Side-chain swaps in a minibinder for a Rhizobiaceae putative NTP pyrophosphohydrolase

The target was a putative NTP pyrophosphohydrolase from Rhizobiaceae.

Target sequence: MRGSAANQVGAICFRANPDGILEVLLITTRETHRWTIPKGWPIHGLQPHEVAQREAWEEAGVKGKAKKKPYVYYTYLKRAKNNRSIQCVVEVHLLRVKKVRFTFPECRERVLAWLPPTEASSRVPERELKSLISGLAAKFSSGETGK

Starting binder: QGVIEIKIVLHFNADGKEKTFEAPVIIDLDDKSEKERQEIIELILRNFKKKYAKKLLKKKKKKQ

Here is the predicted structure of the unmutated complex.
Amino acid sequence: MRGSAANQVGAICFRANPDGILEVLLITTRETHRWTIPKGWPIHGLQPHEVAQREAWEEAGVKGKAKKKPYVYYTYLKRAKNNRSIQCVVEVHLLRVKKVRFTFPECRERVLAWLPPTEASSRVPERELKSLISGLAAKFSSGETGK
Amino acid sequence: QGVIEIKIVLHFNADGKEKTFEAPVIIDLDDKSEKERQEIIELILRNFKKKYAKKLLKKKKKKQ
């Protein structure tokens, strides 16, 4: 299917809650209210990590620093308007949260949840995204020694 | 079968130095044909090539 795969950029927005527990951000899709991460299409003139930062702001009111190097890629099937499906490949960037605002471009269209990885994984419907999010807890645990 | 992680690794030379690009990909094999898998990999590689080309252009502007 030439041209059936499409590229998007997503952000794993992460922070420590007051108890030092890792939380990641989920948002709902506008029409079907399914849980996902902030993500969107490439933006002309922006590098992928800059797109991740832009989408985190526009969709979730998150300001933070996205790592330039991609963390991981995952896929999902996106339904197009003409009843066709598009295989989307999402380039995921880790984004360290600096500030969260209540007023942001899509604040009337999105529900937000800050969750530990295990709860976040249970909420998302895509098997690939579940696996990605589940792996975050283990990654941060193994990195506790500074690497 | 199922959800697996694969790793795409590119070894290449740039300006006489060896460099490596790594891209971990989480993919559900149960709902993808071999052709779809190839298209996903090719898209990831194409995006890397675009990013690398931009890096080279930026490097040329610095030398001017």

All structures and binding effects described here were computed, and none were measured.

The first step, D31K, ranked better than the starting design. Asp31, in a binder loop, had sat near the target's Glu128, which is also negative. Lysine made no lasting contact, so the gain probably came from relieving repulsion. The swap was carried forward.

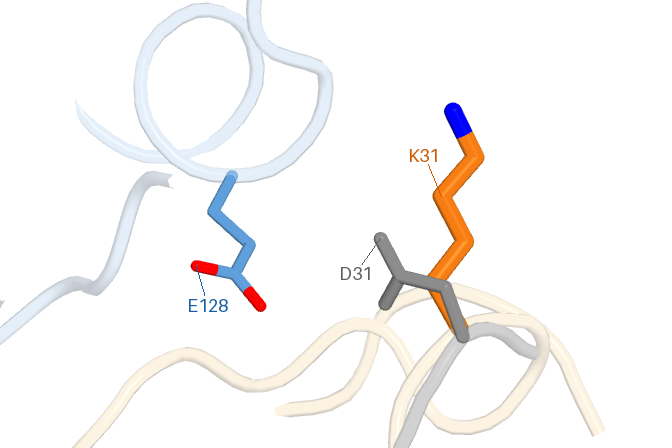
D31K beside the target's Glu128, with the old side chain gray, the new one orange and target residues blue. These views use one predicted model apiece and draw its polar contacts as dashes; the text counts only contacts that most of the models share.

V3A, in the binder's first strand, was disfavored by the calculation and dropped. Valine had rested against the target's Arg127, whereas the smaller alanine touched Glu128. The binder's Asp30 also lost its salt bridge to Arg127, suggesting that valine helped position that arginine.

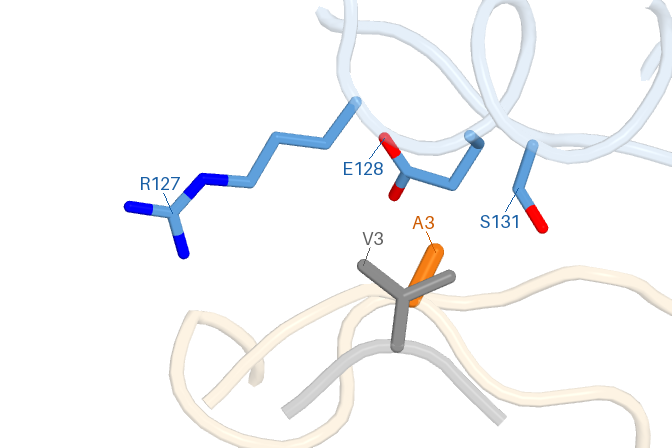
V3A with the target's Arg127, Glu128 and Ser131.

I27L+I40D ranked far worse and was discarded. The binder's Ile27, in its second strand, had only grazed the target, but Ile40, on its helix, had covered the target's Thr75, Gln87 and Val89. The variant could not be placed reliably on the target. Burying a charge is costly, which makes aspartate the likelier cause, though the swaps were not separated.

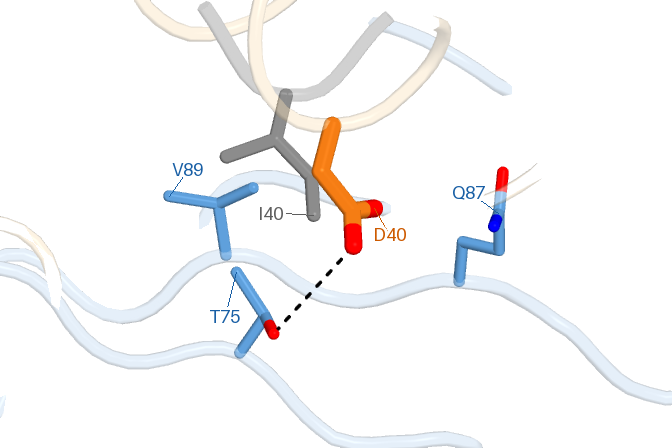
I40D with the target's Thr75, Gln87 and Val89.

E36N+I40V was predicted to weaken binding and was not kept. On the binder's helix, Asn36 gained a backbone hydrogen bond to the target's Gln87, and Val40 retained isoleucine's partners. Valine may have filled the space less well, but the binder's Asp28 also lost its backbone hydrogen bond to the target's Glu128.

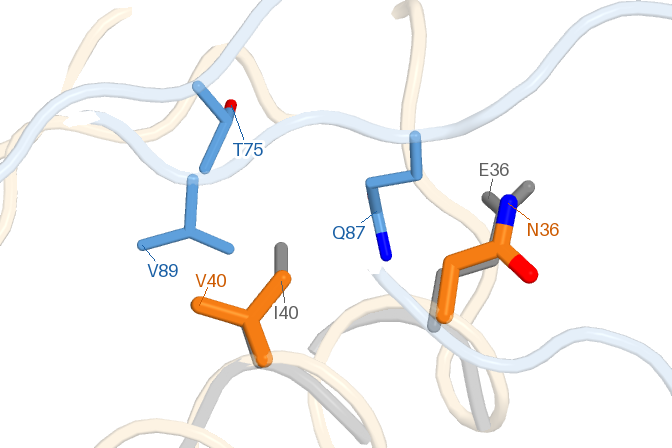
I40V and E36N with the target's Thr75, Gln87 and Val89.

The calculation strongly disfavored E36N+I40P, which was also dropped. The binder shifted, its Asn36 made no lasting contact, and Pro40 kept only the target's Thr75. Since the preceding step shared E36N, the extra loss points to proline, which has little reach and disrupts helices.

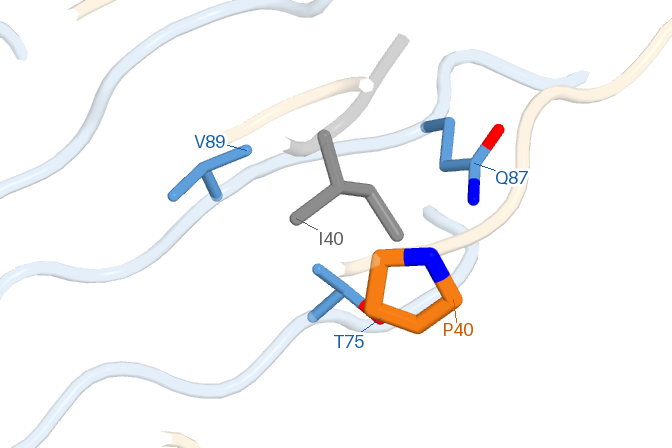
I40P with the target's Thr75, Gln87 and Val89.

E34K+I44A ranked far worse than the best design so far and yielded no dependable binding position. On the binder's helix, Glu34 had held no target residue, while Ile44 had lain against the target's Tyr73 and Val89. Alanine plausibly left a hydrophobic gap, although the charge reversal may have contributed. Neither swap was retained.

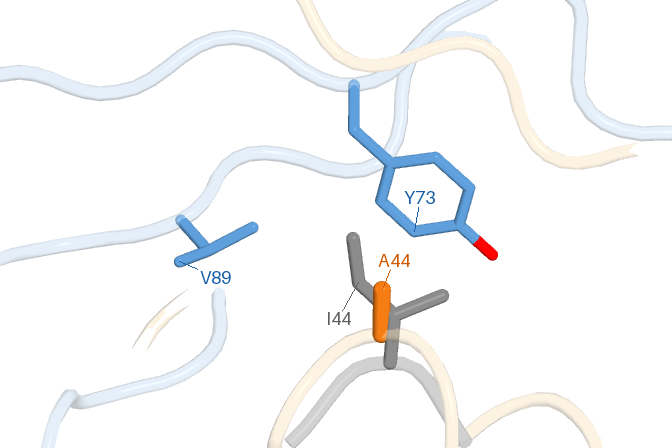
I44A with the target's Tyr73 and Val89.

K32Y+K59I was disfavored and set aside. In the binder's loop, Tyr32 preserved lysine's hydrogen bond to the target's Thr75 and added contact with Leu77, but gave up the salt bridge to Glu128. Binder position 59 had no lasting contact either way, so the lost charge pairing is a reasonable suspect.

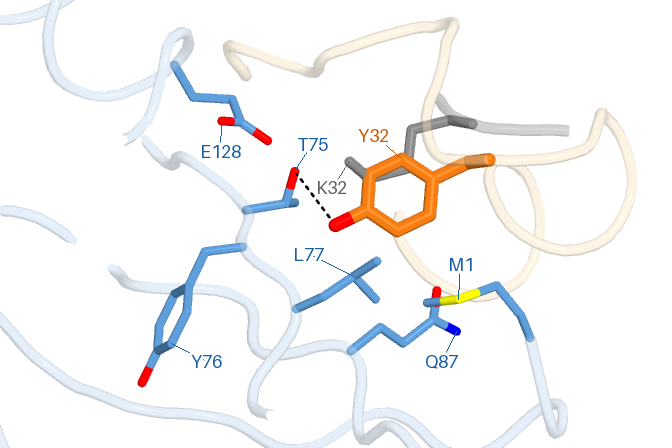
K32Y with the target's Met1, Thr75, Tyr76, Leu77, Gln87 and Glu128.

I26V left the ranking essentially unchanged and was not adopted. In the binder's second strand, valine lost contact with the target's Val72, Ser131 and Leu132 but still touched Glu128 and kept the backbone hydrogen bond to Tyr73. That strand pairing may matter more than side-chain length here.

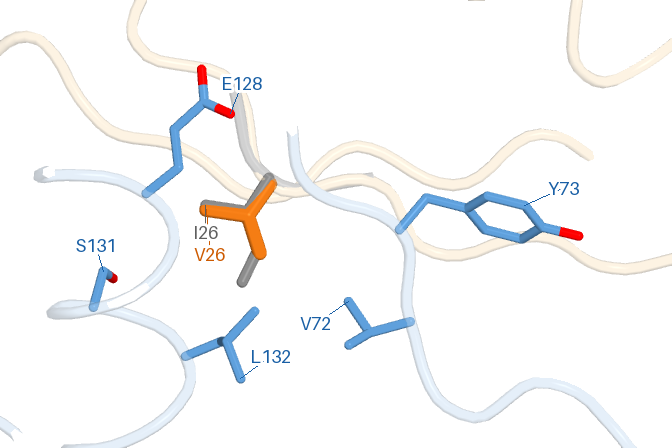
I26V with the target's Val72, Tyr73, Glu128, Ser131 and Leu132.

L43F was predicted to leave binding about the same, so leucine stayed. From the binder's helix, phenylalanine met the same target residues, Ala5, Ala6, Asn7 and Val89, and also reached Met1. The site apparently had room for a ring, though hydrogen bonds lost elsewhere may have offset any benefit.

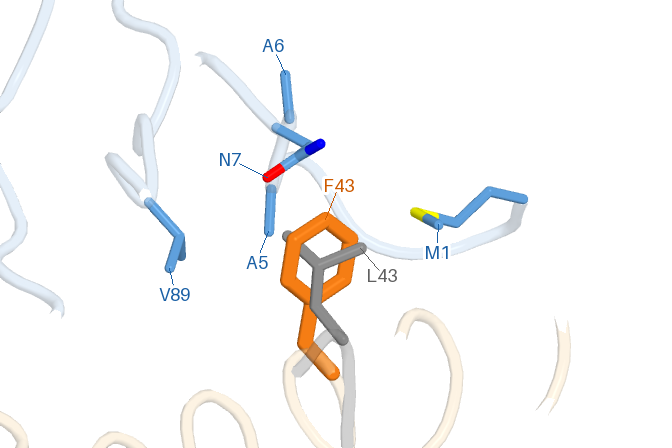
L43F with the target's Met1, Ala5, Ala6, Asn7 and Val89.

F21A+P24Y, both in the binder's second strand, ranked far worse and was rejected. Ala21 lost phenylalanine's faint contact with the target's Tyr73, while Tyr24 kept the backbone hydrogen bond to it. These small changes do not explain so large a drop.

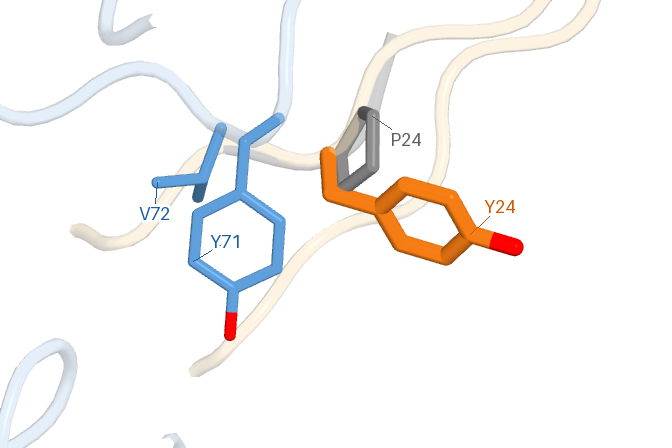
P24Y with the target's Tyr71 and Val72.

I40S was predicted to weaken binding greatly and was discarded. The binder's serine touched the target's Thr75 and hydrogen-bonded to Gln87, but no longer reached Val89. This lone swap supported the inference that position 40 needs hydrophobic bulk, which a polar contact could not replace.

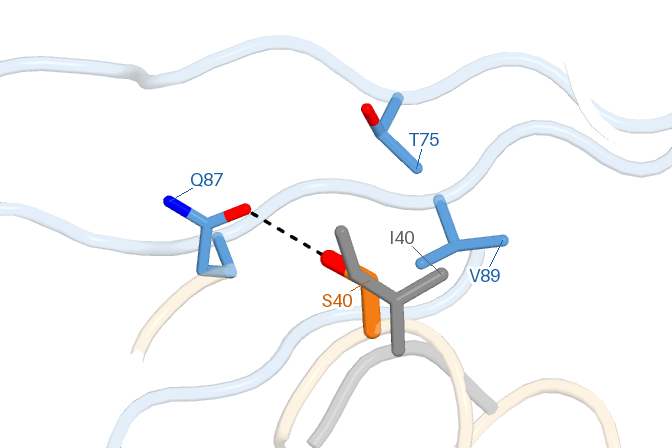
I40S with the target's Thr75, Gln87 and Val89.

I27P was strongly disfavored and went no further. The binder's Ile27 had only brushed the target's Glu128, yet with proline no reliable complex emerged. Proline lacks an amide hydrogen and restricts the backbone, so it may have distorted the strand that pairs with the target.

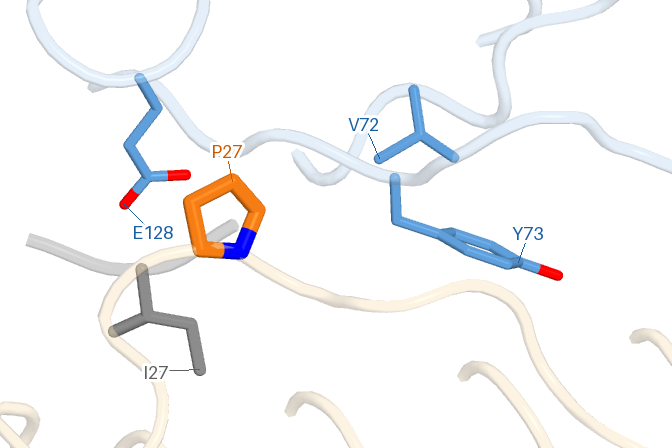
I27P with the target's Val72, Tyr73 and Glu128.

G2E+I27V ranked worse and was not kept. Near the binder's N-terminus, Glu2 formed a salt bridge with the target's Arg127, while Val27 remained at the fringe of Glu128. The binder's Asp28 again lay close to the like-charged Glu128, but the contacts give no clear cause for the loss.

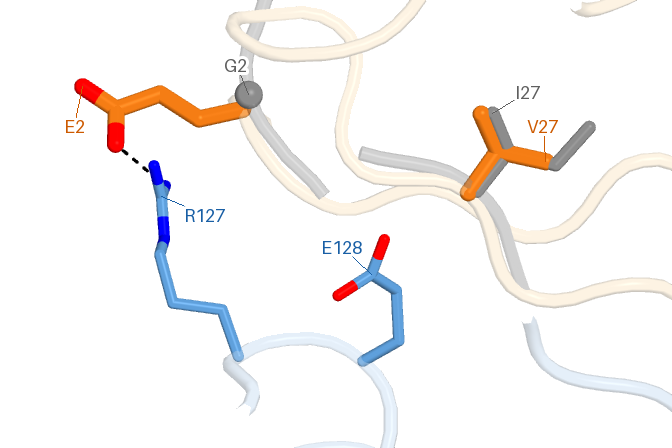
G2E and I27V with the target's Arg127 and Glu128.

The calculation favored I27L+K51Y, and both swaps joined D31K in the best design so far. The binder's Leu27 only skimmed the target's Thr75 and Glu128. On the binder's helix, Tyr51 settled against the target's Pro48, which lysine had scarcely reached, and aromatic rings often stack well on proline. The binder's Phe21, Pro24 and Lys32 also gained contact with the target's Pro70, Val72 and Thr75, respectively. Neither swap was tried alone, so the credit belongs to the pair.

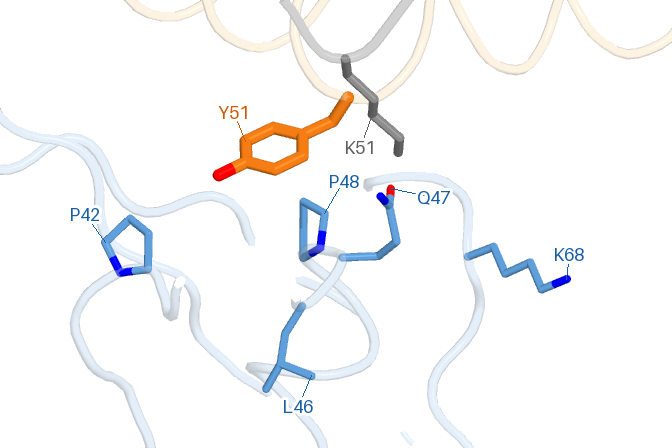
K51Y with the target's Pro42, Leu46, Gln47, Pro48 and Lys68.

K55E ranked about level with this new best and was not adopted. Late in the binder's helix, it traded contact with the target's Gln47 for a salt bridge to Lys68. Such charge pairs often yield little when water competes for both partners.

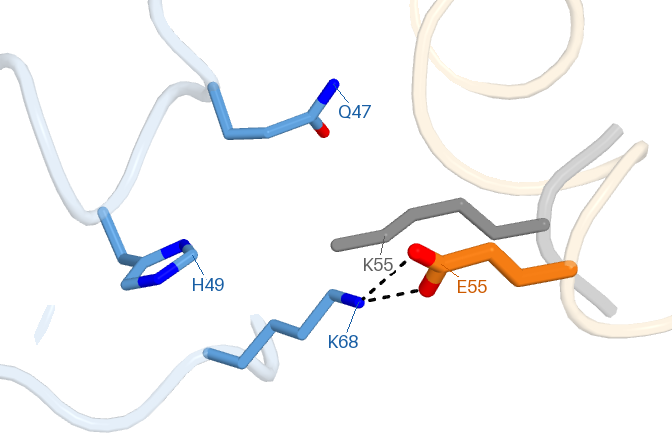
K55E with the target's Gln47, His49 and Lys68.

E36Q+K54R made no appreciable difference to the ranking and was left out. On the binder's helix, position 36 still only grazed the target's Gln87, and position 54 still had no lasting partner. Both appeared peripheral enough to tolerate conservative swaps.

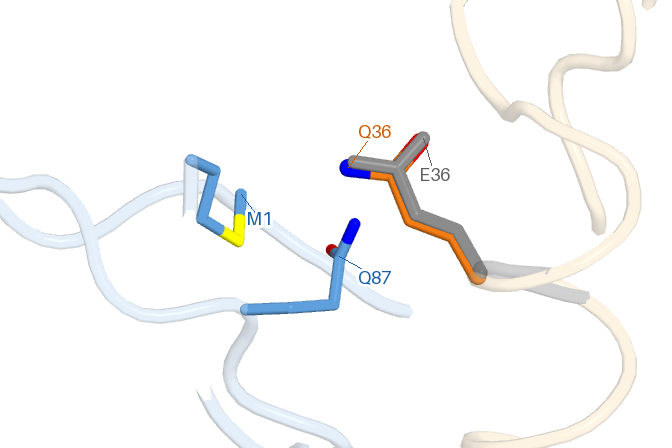
E36Q with the target's Met1 and Gln87.

A23G+K32R was predicted to weaken binding and was dropped. The binder's Arg32 kept the hydrogen bond to the target's Thr75 and the salt bridge to Glu128, and added a hydrogen bond to Gln87. The binder's Gly23, however, lost alanine's contact with the target's Tyr73. That loss and a more flexible strand could explain the result, though arginine cannot be cleared.

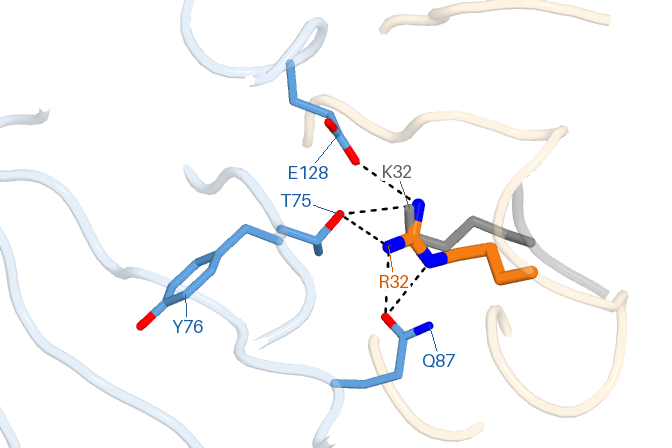
K32R with the target's Thr75, Tyr76, Gln87 and Glu128.

G2F+N47Y ranked worse and was not retained. The binder's Phe2 found no lasting partner. On its helix, Tyr47 touched the target's Asn7, Pro48 and Glu91 but lost asparagine's hydrogen bond to Asn7. The binder's Val3 also slipped off the target's Arg127, and its Ile26 off Ser131 and Leu132, so either bulky swap may have disturbed the fit.

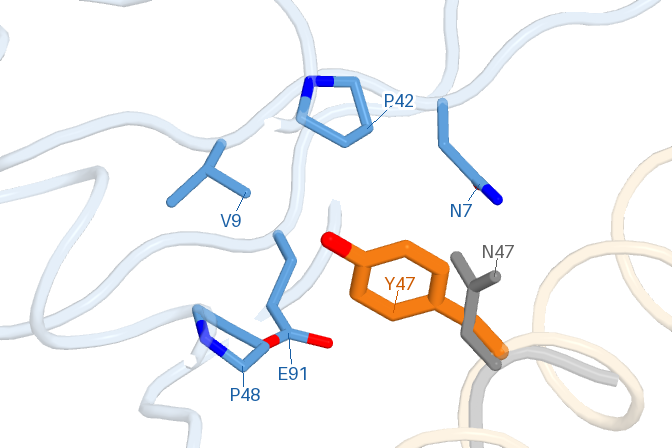
N47Y with the target's Asn7, Val9, Pro42, Pro48 and Glu91.

The best design overall carried I27L+D31K+K51Y. It ranked far better than the start, and its interface was predicted with confidence.

Final binder: QGVIEIKIVLHFNADGKEKTFEAPVILDLDKKSEKERQEIIELILRNFKKYYAKKLLKKKKKKQ

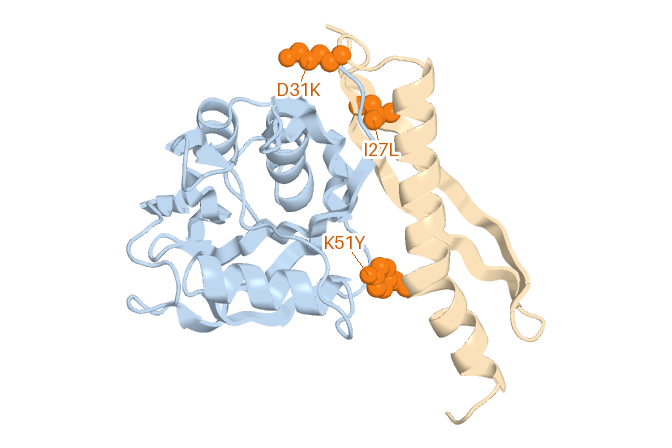
The final complex, with the target pale blue, the binder pale orange and the side chains that differ from the start as orange spheres.

For this target, the predictions favor a binder strand paired with the target's Tyr73 through the backbone of positions 24 and 26, beside a helix offering hydrophobic side chains. On that helix, isoleucine suits position 40, against the target's Thr75, Gln87 and Val89, and appears to suit 44, against Tyr73 and Val89. Position 43 accepts leucine or phenylalanine, and 26 isoleucine or valine. The best design also had Leu27 together with Tyr51, which met the target's Pro48, and it retained Phe21, Ala23 and Pro24 in the strand and Asn47 hydrogen-bonded to the target's Asn7.

Around the target's Arg127 and Glu128, the predictions favor valine at binder position 3 and lysine over aspartate at 31, in a design where Asp28 and Asp30 pair with the arginine and Lys32 with the glutamate. They argue against proline at 27 or 40, small or polar residues at 40, and probably shrinking 23 or 44. An added salt bridge or hydrogen bond at the rim was not enough to improve predicted binding.